Nanobody mutations against a DUF721 domain-containing protein

The target is a DUF721 domain-containing protein from Candidatus Kryptonia.

Target sequence: MRKKGPTLLGEVLIELLKELGIEHKVKEEMALSCWGEVVGPYIARVSFAERVENGVLYVKVENPSWKHHLFMLRREIIKKINDHLKSNAIKEIVFIDVGQNFKNKV

Starting nanobody, numbered sequentially along the chain: QVQLVESGGGLVQPGRSLRLSCAASGYDSSIDPTAWYRQAPGKQRELVASILSSGIKSYADSVKGRFTISRDNGKNTVYLQMNSLKPEDTAVYYCNVNLDDYWGQGTQVTVSS

In silico complex, binder last:
């Protein structure tokens, strides 16, 4: 078996990150970045995957009609995200109206 | 501007099948999602099935396992294959694109003995 120098150190670091639970955070961040691929370019223009907290994906939507429609699709969206991640990192999606969030920040 | 033409409706006996088509013209690559709604007389319009360009599909519980939504990318057409039709499936079926923007004129489906 051949031995690897700096690559072996990198592999040990990666395994350490997995054991410390940092891989979970990486999977959550990957969930945000794949939103547009999962829902397609048109829906990505009227929605925005903002953050993940404790397996809950928070998605801003521009209006109540999109909120309702995407809610009806949410189970299949979760399945597609998790299949893309090869994990079960996302457990739920919460849709947020853009106008409410802007007003609440003031 | 997007124009939608539904076809494939008609009168059929219970247990039979129909295939609805929604052909889009005047479109660009941003016509997504595509959905089928239905409205029976005196009832509210309800979502039947939806398909995203990404391949994600959703169905109303009342049609799950009997209806299949699909897309032919080459023809820019979305289909609703309706199997094991029941009298309660009787309605005008509407194609909708981009949720609030574009609606077809509707095609009547009647399921009657």
């Amino acid at each position: 078996m051949r031995k690897k120098g700096p690559t072996l150190l990198g592999e040990v670091l990666i395994e350490l990150l997995k054991e410390l639970g940092i891989e979970h955070k990486v999977k959550e961040e990957m969930a945000l970045s794949c939103w547009g691929e999962v829902v397609g370019p048109y829906i990505a223009r009227v929605s925005f995957a903002e953050r993940v907290e404790n397996g809950v994906l928070y998605v801003k939507v521009e209006n109540p009609s999109w909120k309702h429609h995407l809610f009806m699709l949410r189970r299949e969206i979760i399945k597609k995200i998790n299949d893309h991640l090869k994990s079960n990192a996302i457990k739920e999606i919460v849709f947020i109206d853009v106008g409410q969030n802007f007003k609440n920040k003031v | 501007q997007v124009q939608l033409v539904e076809s494939g409706g008609g009168l059929v006996q219970p247990g039979r099948s129909l295939r609805l088509s929604c052909a889009a013209s005047g479109y660009d690559s941003s016509i997504d999602p595509t959905a089928w709604y239905r409205q029976a007389p005196g009832k509210q319009r309800e979502l039947v099935a939806s398909i995203l360009s990404s391949g994600i599909k959703s169905y109303a519980d009342s049609v799950k396992g009997r209806f299949t939504i699909s897309r032919d990318n080459g023809k820019n057409t979305v289909y609703l294959q309706m199997n094991s039709l029941k009298p309660e499936d009787t309605a005008v079926y509407y194609c909708n694109v981009n949720l609030d923007d574009y609606w077809g004129q509707g095609t009547q489906v009647t399921v009657s003995s």

All structures and binding outcomes here are computer predictions, not measurements.

Q: What does Ser58Asp, in CDR2 of the starting nanobody, do to binding?

A: Computed binding goes down. Ser58 hydrogen-bonds to the backbone of the target's Met72 and rests against Leu73, whereas the Asp variant cannot be placed on the target with confidence. A negative charge is probably a poor match for these nonpolar neighbors. The starting design stays.

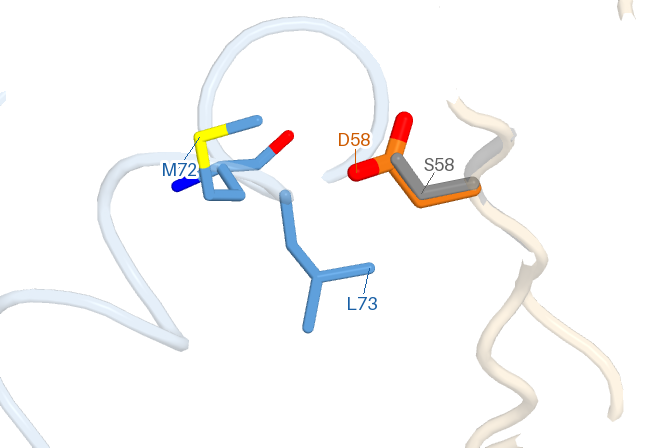
Ser58Asp is overlaid on the earlier pose near the target's Met72 and Leu73, with the old side chain gray, the new one orange and target residues blue. Dashes in these pictures mark polar contacts in a single prediction; some don't hold up in repeat predictions, and the text doesn't count them.

Q: How does Asp32Leu, in CDR1, compare with the starting design?

A: It is predicted to weaken binding. Asp32 only grazes the target's Tyr42 and Trp66, yet replacing it leaves the model without a reliable pose. Such light contacts do not explain the loss, and Asp32 is kept.

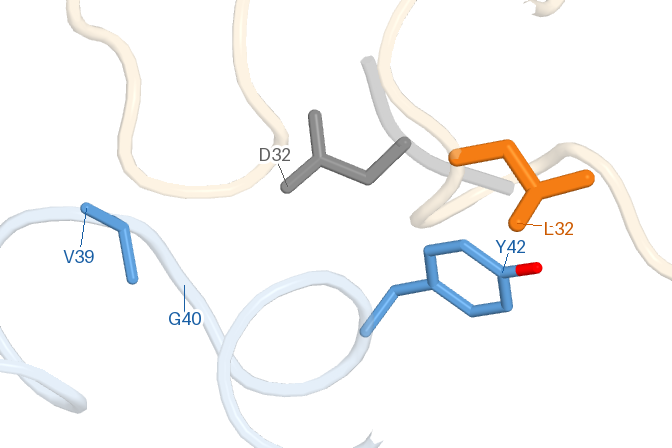
Asp32Leu is shown with the target's Val39, Gly40 and Tyr42.

Q: What happens with Gly55Arg, in CDR2?

A: Computed binding falls. Gly55 has no consistent contact with the target, and the Arg variant has no dependable pose. Glycine can adopt backbone angles that other residues resist, so the cost may lie in the shape of the loop. The mutation is dropped.

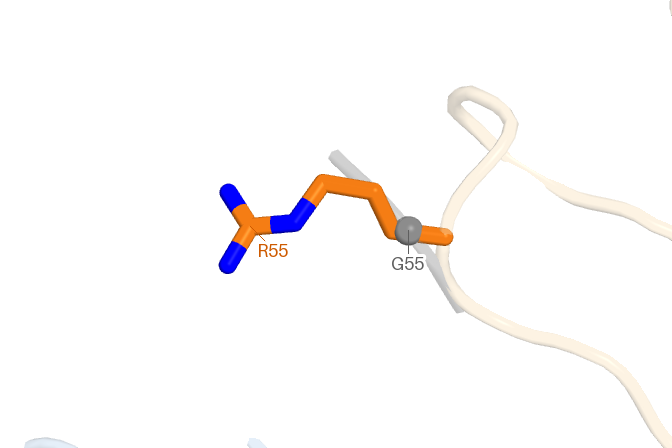
Gly55Arg is shown alone, with no target residue near enough to draw.

Q: How does the starting design respond to Asn98Phe, in CDR3?

A: Computed binding probably goes down. Asn98 lies against the target's Tyr42, and although an aromatic partner for that ring sounds plausible, the Phe variant's placement is uncertain. The larger side chain may not fit. The starting design remains the best design so far.

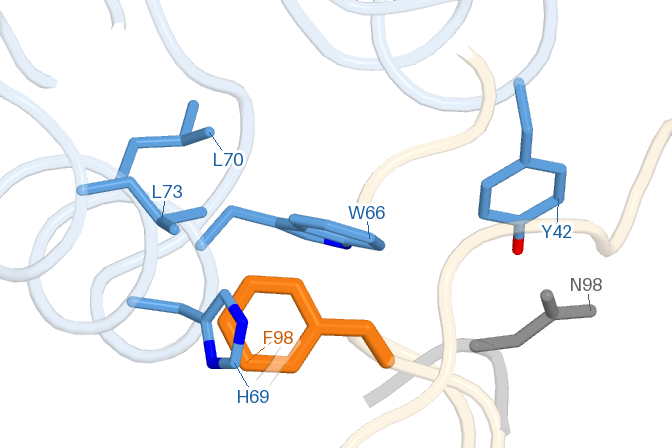
Asn98Phe is overlaid on the earlier pose among the target's Tyr42, Trp66, His69, Leu70 and Leu73.

Q: What is the effect of Pro33Leu, in CDR1?

A: It is predicted to strengthen binding greatly. Pro33 touches the target's Ile43 and Trp66, while Leu33 sits against Trp66 and His69. Elsewhere, the binder's Ser30 gains contact with the target's Pro41 and a hydrogen bond to the Tyr42 backbone, and the binder's Asp32 reaches the target's Gly40. In CDR2, Leu52 loses the target's Ile43 and Ile56 loses Val38.

Leucine's longer nonpolar side chain seems to suit the Trp66 and His69 rings, and removing proline's backbone constraint may let CDR1 settle closer. This becomes the best design so far.

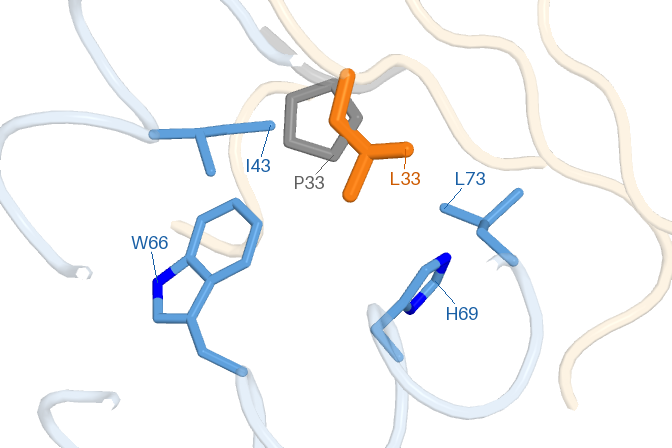
Pro33Leu is shown with the target's Ile43, Trp66, His69 and Leu73.

Q: With Leu33 in place, what does Asp32His do in CDR1?

A: Computed binding drops sharply. Asp32 now nestles against the target's Gly40, Tyr42 and Ile43 and hydrogen-bonds to the backbone of Tyr42 and Ile43. The His variant yields no trustworthy pose. These target residues lie near the start of a helix, where exposed backbone NH groups commonly welcome a small, negatively charged acceptor. A bulkier, mostly neutral ring is probably a poor substitute, and Asp32 stays.

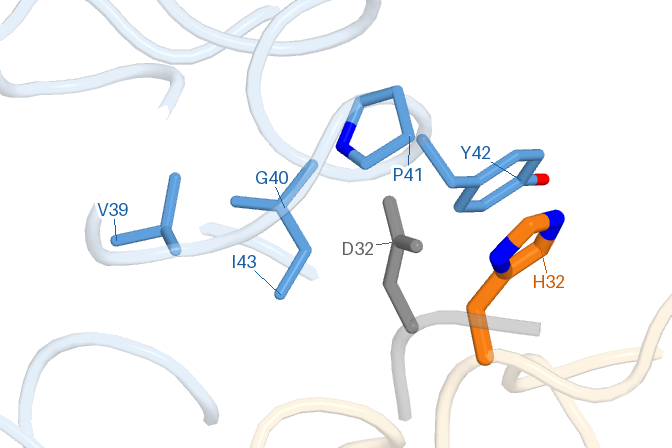
Asp32His is shown beside the target's Val39, Gly40, Pro41, Tyr42 and Ile43.

Q: How does Ser29Glu + Ile56Val, in CDR1 and CDR2, fare against the best design so far?

A: Computed binding goes up. Ser29 only brushes the target's Tyr42 and Arg45, but Glu29 leans on Tyr42 and forms a salt bridge with Arg45. The smaller Val56 keeps Ile56's contacts with the target's Leu73, Glu76 and Lys80 and gives up Ile77, which the binder's Leu52 picks up. The binder's Asp32 and Ser54 gain contact with the target's Val39 and Val38, respectively, while Ser30 loses its hydrogen bond to the Tyr42 backbone.

Both the charge pairing and the rearranged CDR2 could contribute, and this design cannot separate them. Both mutations are carried forward.

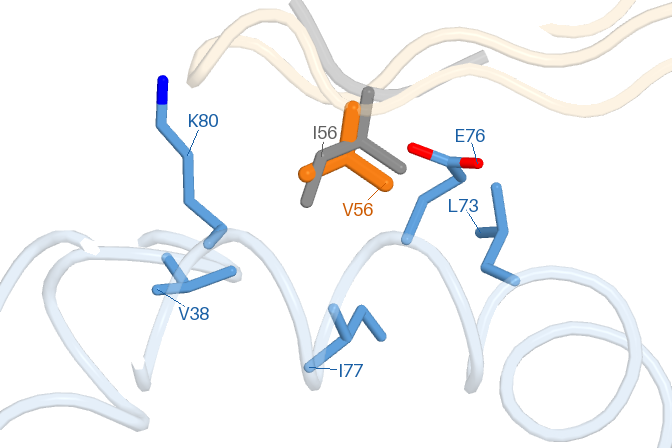
Ile56Val is shown with the target's Val38, Leu73, Glu76, Ile77 and Lys80.

Q: What follows from Glu29Ser + Lys57Ala, in CDR1 and CDR2?

A: The pair is predicted to weaken binding. Returning to Ser29 removes the salt bridge to the target's Arg45 and most contact with Tyr42, although the binder's Ser30 regains its hydrogen bond to the Tyr42 backbone. Binder position 57 only skims the target's Leu73 and Glu76, whether it is Lys or Ala. The missing salt bridge is the likelier cause, but Lys57Ala may share in the loss. Neither mutation is kept.

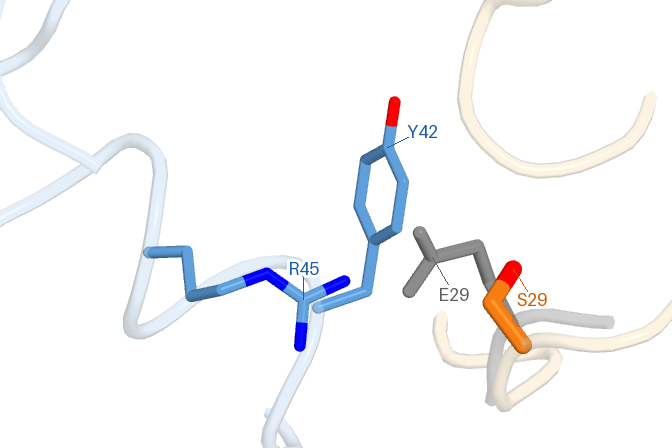
Glu29Ser is shown with the target's Tyr42 and Arg45.

Q: What does Ser58Tyr, in CDR2, do to the best design so far?

A: Computed binding rises. Tyr58 gives up serine's hydrogen bond to the backbone of the target's Met72 and instead lies against both Met72 and Leu73. Covering this nonpolar patch with a broad ring appears to be worth more than the hydrogen bond, a reading that also fits the earlier predicted loss with charged Asp. Tyr58 joins Glu29, Leu33 and Val56 in the best design so far.

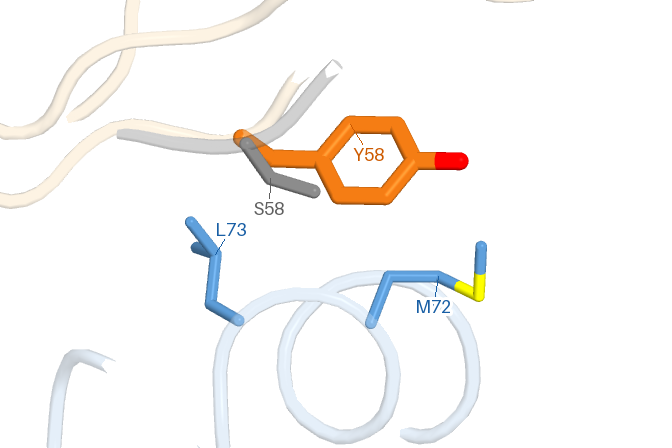
Ser58Tyr is shown with the target's Met72 and Leu73.

Q: How does Leu99Asn, in CDR3, affect binding?

A: Computed binding holds about steady. Leu99 rests against the target's Ser65, Trp66 and His69. Asn99 still touches Trp66 and His69 and adds hydrogen bonds to His69 and to the side chain and backbone of Ser65. Polar groups must shed water to form such bonds, so the new interactions may only make up for leucine's nonpolar contact. Leu99 is retained.

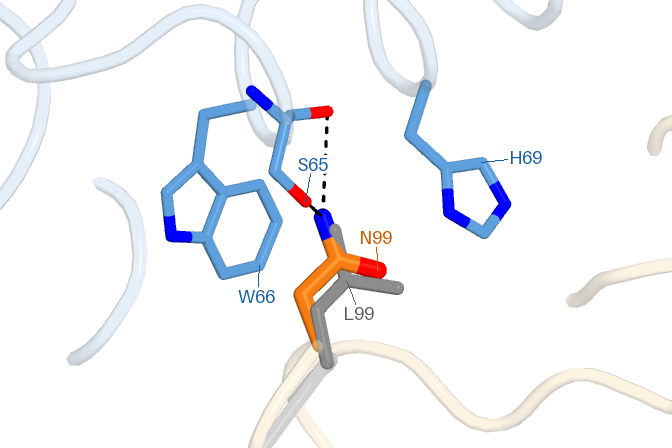
Leu99Asn is shown with the target's Ser65, Trp66 and His69.

Q: What comes of Glu29Asp, in CDR1?

A: Predicted binding is essentially unchanged. Like Glu29, the shorter Asp29 touches the target's Tyr42 and forms a salt bridge with Arg45. The negative charge seems to matter more here than the exact length of the side chain. The best design so far keeps Glu29.

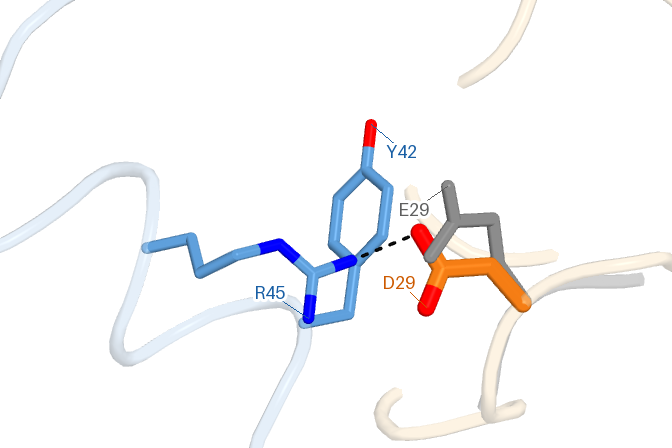
Glu29Asp is shown with the target's Tyr42 and Arg45.

Q: How does Leu33Ile, in CDR1, compare?

A: This mutation is predicted to weaken binding. Ile33 retains leucine's contacts with the target's Trp66 and His69 and adds Ile43, but the binder's Leu99 loses touch with the target's Ser65. Isoleucine is the same size as leucine but branches closer to the backbone, which may disturb the fit enough to affect CDR3. Leu33 stays.

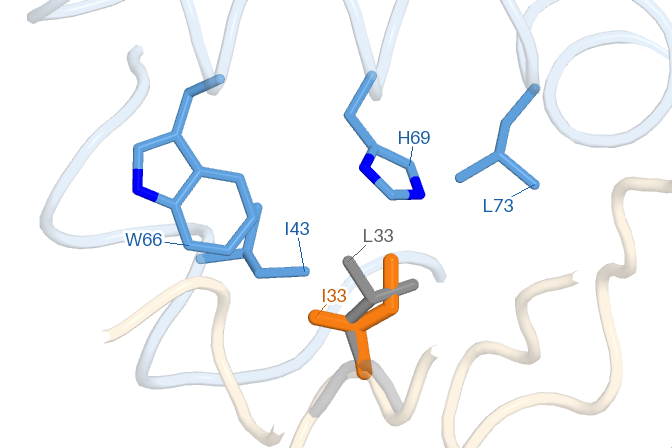
Leu33Ile is shown with the target's Ile43, Trp66, His69 and Leu73.

Q: What is the result of Asp32Asn + Lys57Ala, in CDR1 and CDR2?

A: Computed binding goes down steeply. Asn32 keeps the contacts with the target's Gly40, Tyr42 and Ile43, including the backbone hydrogen bonds, and loses only Val39. Binder position 57 remains at the fringe of the target's Leu73 and Glu76.

So small a change in contacts hardly explains so large a drop. A neutral amide may be a weaker partner than a carboxylate for the start of the helix, though Lys57Ala is not tested alone and cannot be ruled out. Both mutations are dropped.

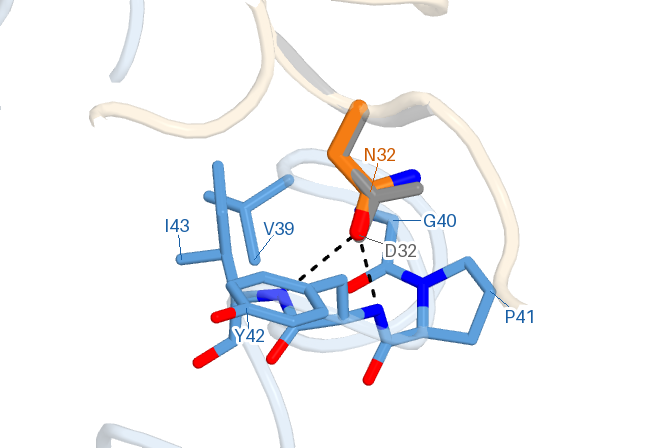
Asp32Asn is shown beside the target's Val39, Gly40, Pro41, Tyr42 and Ile43.

Q: What about Asp32Asn + Val56Trp, in CDR1 and CDR2?

A: The combination is predicted to weaken binding greatly, and no reliable pose emerges. It removes the charge that Asp32 holds against the target's Tyr42 and Ile43 backbone, and it puts a large ring where Val56 meets the target's Leu73, Glu76 and Lys80. Tryptophan may crowd that site, but both designs carrying Asn32 fare much worse, so its own effect is unknown. Asp32 and Val56 remain.

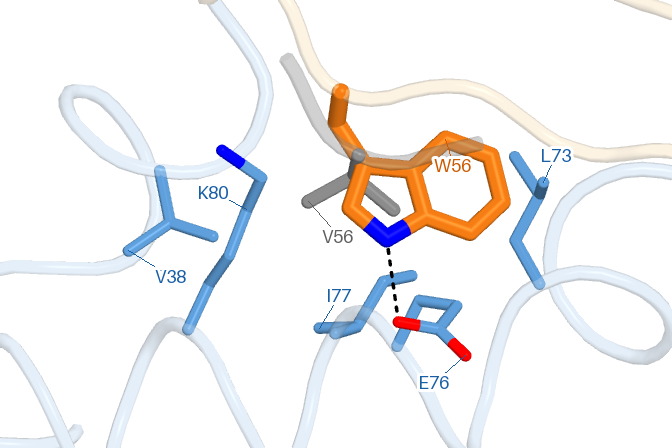
Val56Trp is shown with the target's Val38, Leu73, Glu76, Ile77 and Lys80.

Q: What does Ser54Trp do in CDR2?

A: Computed binding falls a long way. Ser54 sits against the target's Val38 and hydrogen-bonds to its backbone, while its own backbone hydrogen-bonds to the target's Lys80. Trp54 loses these bonds and makes only glancing contact with either residue. A small hydroxyl side chain apparently lets the loop approach in a way the bulky ring cannot. Ser54 is kept.

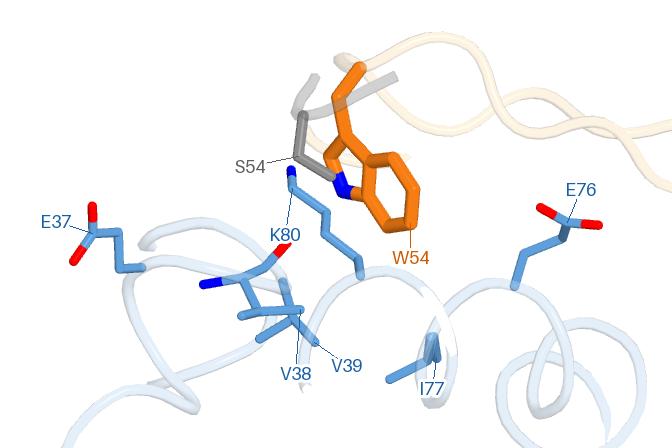
Ser54Trp is shown with the target's Glu37, Val38, Val39, Glu76, Ile77 and Lys80.

Q: How does Leu52Ile + Tyr58Arg, both in CDR2, fare?

A: Computed binding goes down. Ile52 keeps leucine's contacts with the target's Val39 and Leu73 but trades Ile77 for Ile43. Arg58 still lies on the target's Met72 and Leu73, now offering a flexible, charged chain in place of a ring. Either the altered branching or the charge beside a nonpolar patch could be responsible. Neither mutation is carried forward.

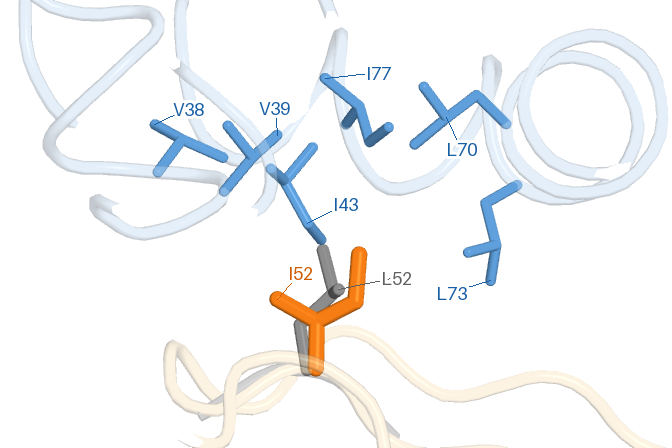
Leu52Ile is shown with the target's Val38, Val39, Ile43, Leu70, Leu73 and Ile77.

Q: What does Asp32Leu, in CDR1, do when made in the best design so far?

A: Predicted binding weakens severely, and the variant's position on the target becomes uncertain. Asp32 here touches the target's Val39, Gly40, Tyr42 and Ile43, and leucine's side chain cannot replace its hydrogen bonds to the Tyr42 and Ile43 backbone. The predicted loss is larger than in the starting design, plausibly because Asp32 has become much more engaged. The mutation is dropped.

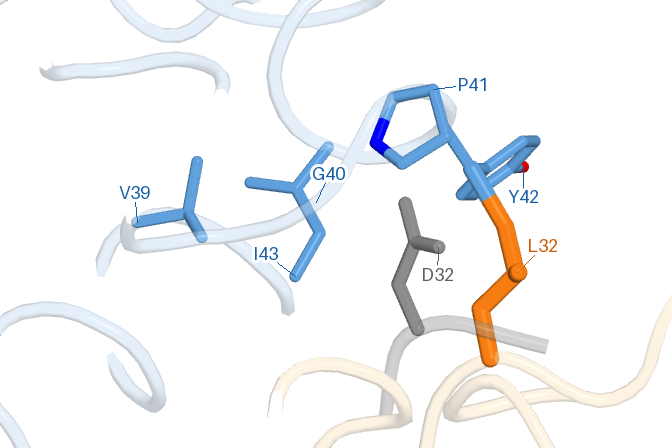
Asp32Leu is shown beside the target's Val39, Gly40, Pro41, Tyr42 and Ile43.

Q: What is the effect of Leu33Val, in CDR1?

A: Computed binding declines. The shorter Val33 keeps the target's Trp66, loses His69 and picks up Ile43, the same contacts that proline makes in the starting design. Reach alone cannot be the explanation, because Ile33 touches His69 and also falls short. Leucine's combination of length and branching away from the backbone seems to fit best, and it stays.

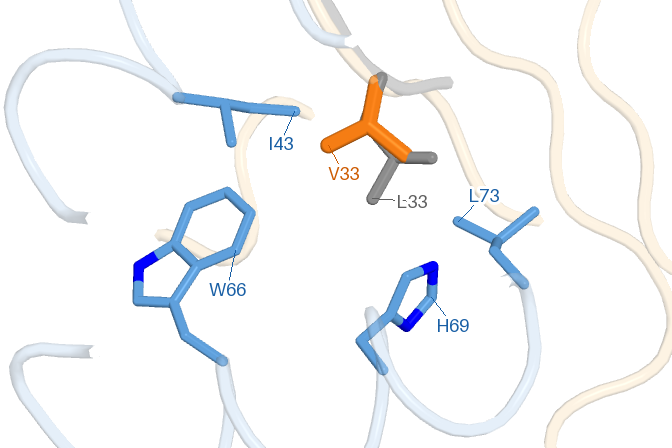
Leu33Val is shown with the target's Ile43, Trp66, His69 and Leu73.

The best design overall carries Ser29Glu + Pro33Leu + Ile56Val + Ser58Tyr. Its modelled interface is confident, and it is predicted to bind far more strongly than the starting nanobody.

Final sequence: QVQLVESGGGLVQPGRSLRLSCAASGYDESIDLTAWYRQAPGKQRELVASILSSGVKYYADSVKGRFTISRDNGKNTVYLQMNSLKPEDTAVYYCNVNLDDYWGQGTQVTVSS

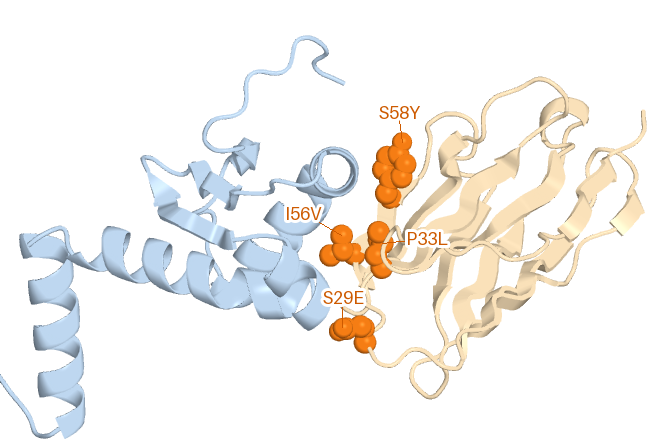
The whole final complex is shown with the target pale blue, the binder pale orange and the side chains that differ from the start as orange spheres.

In CDR1, the predictions favor Asp at binder position 32, against the target's Tyr42 and Ile43 backbone, and Leu at 33, against Trp66 and His69. They also favor an acidic residue at 29, either Glu or Asp, to pair with the target's Arg45.

In CDR2, they favor a small Ser at 54 beside the target's Val38 and Lys80, Gly at 55, and Tyr at 58 over the target's Met72 and Leu73. The binder's Leu52 and Val56 supply nonpolar contact around the target's Leu73, though their individual effects are not isolated. In CDR3, position 99 accepts either Leu or Asn against the target's Ser65, Trp66 and His69. The binder's Leu47 and Ser50 also meet His69, and Ser30 meets Pro41, but these positions are untested.

The predictions argue against replacing the binder's Asp32, even with the similar Asn, although that mutation appears only in pairs. They also disfavor Pro, Ile or Val at 33, Trp at 54, Arg at 55, Asp at 58 and probably Phe at 98. Overall, they favor acidic side chains facing the start of the target's Pro41 to Arg45 helix, and nonpolar side chains of the right shape along the face running from Trp66 to Leu73.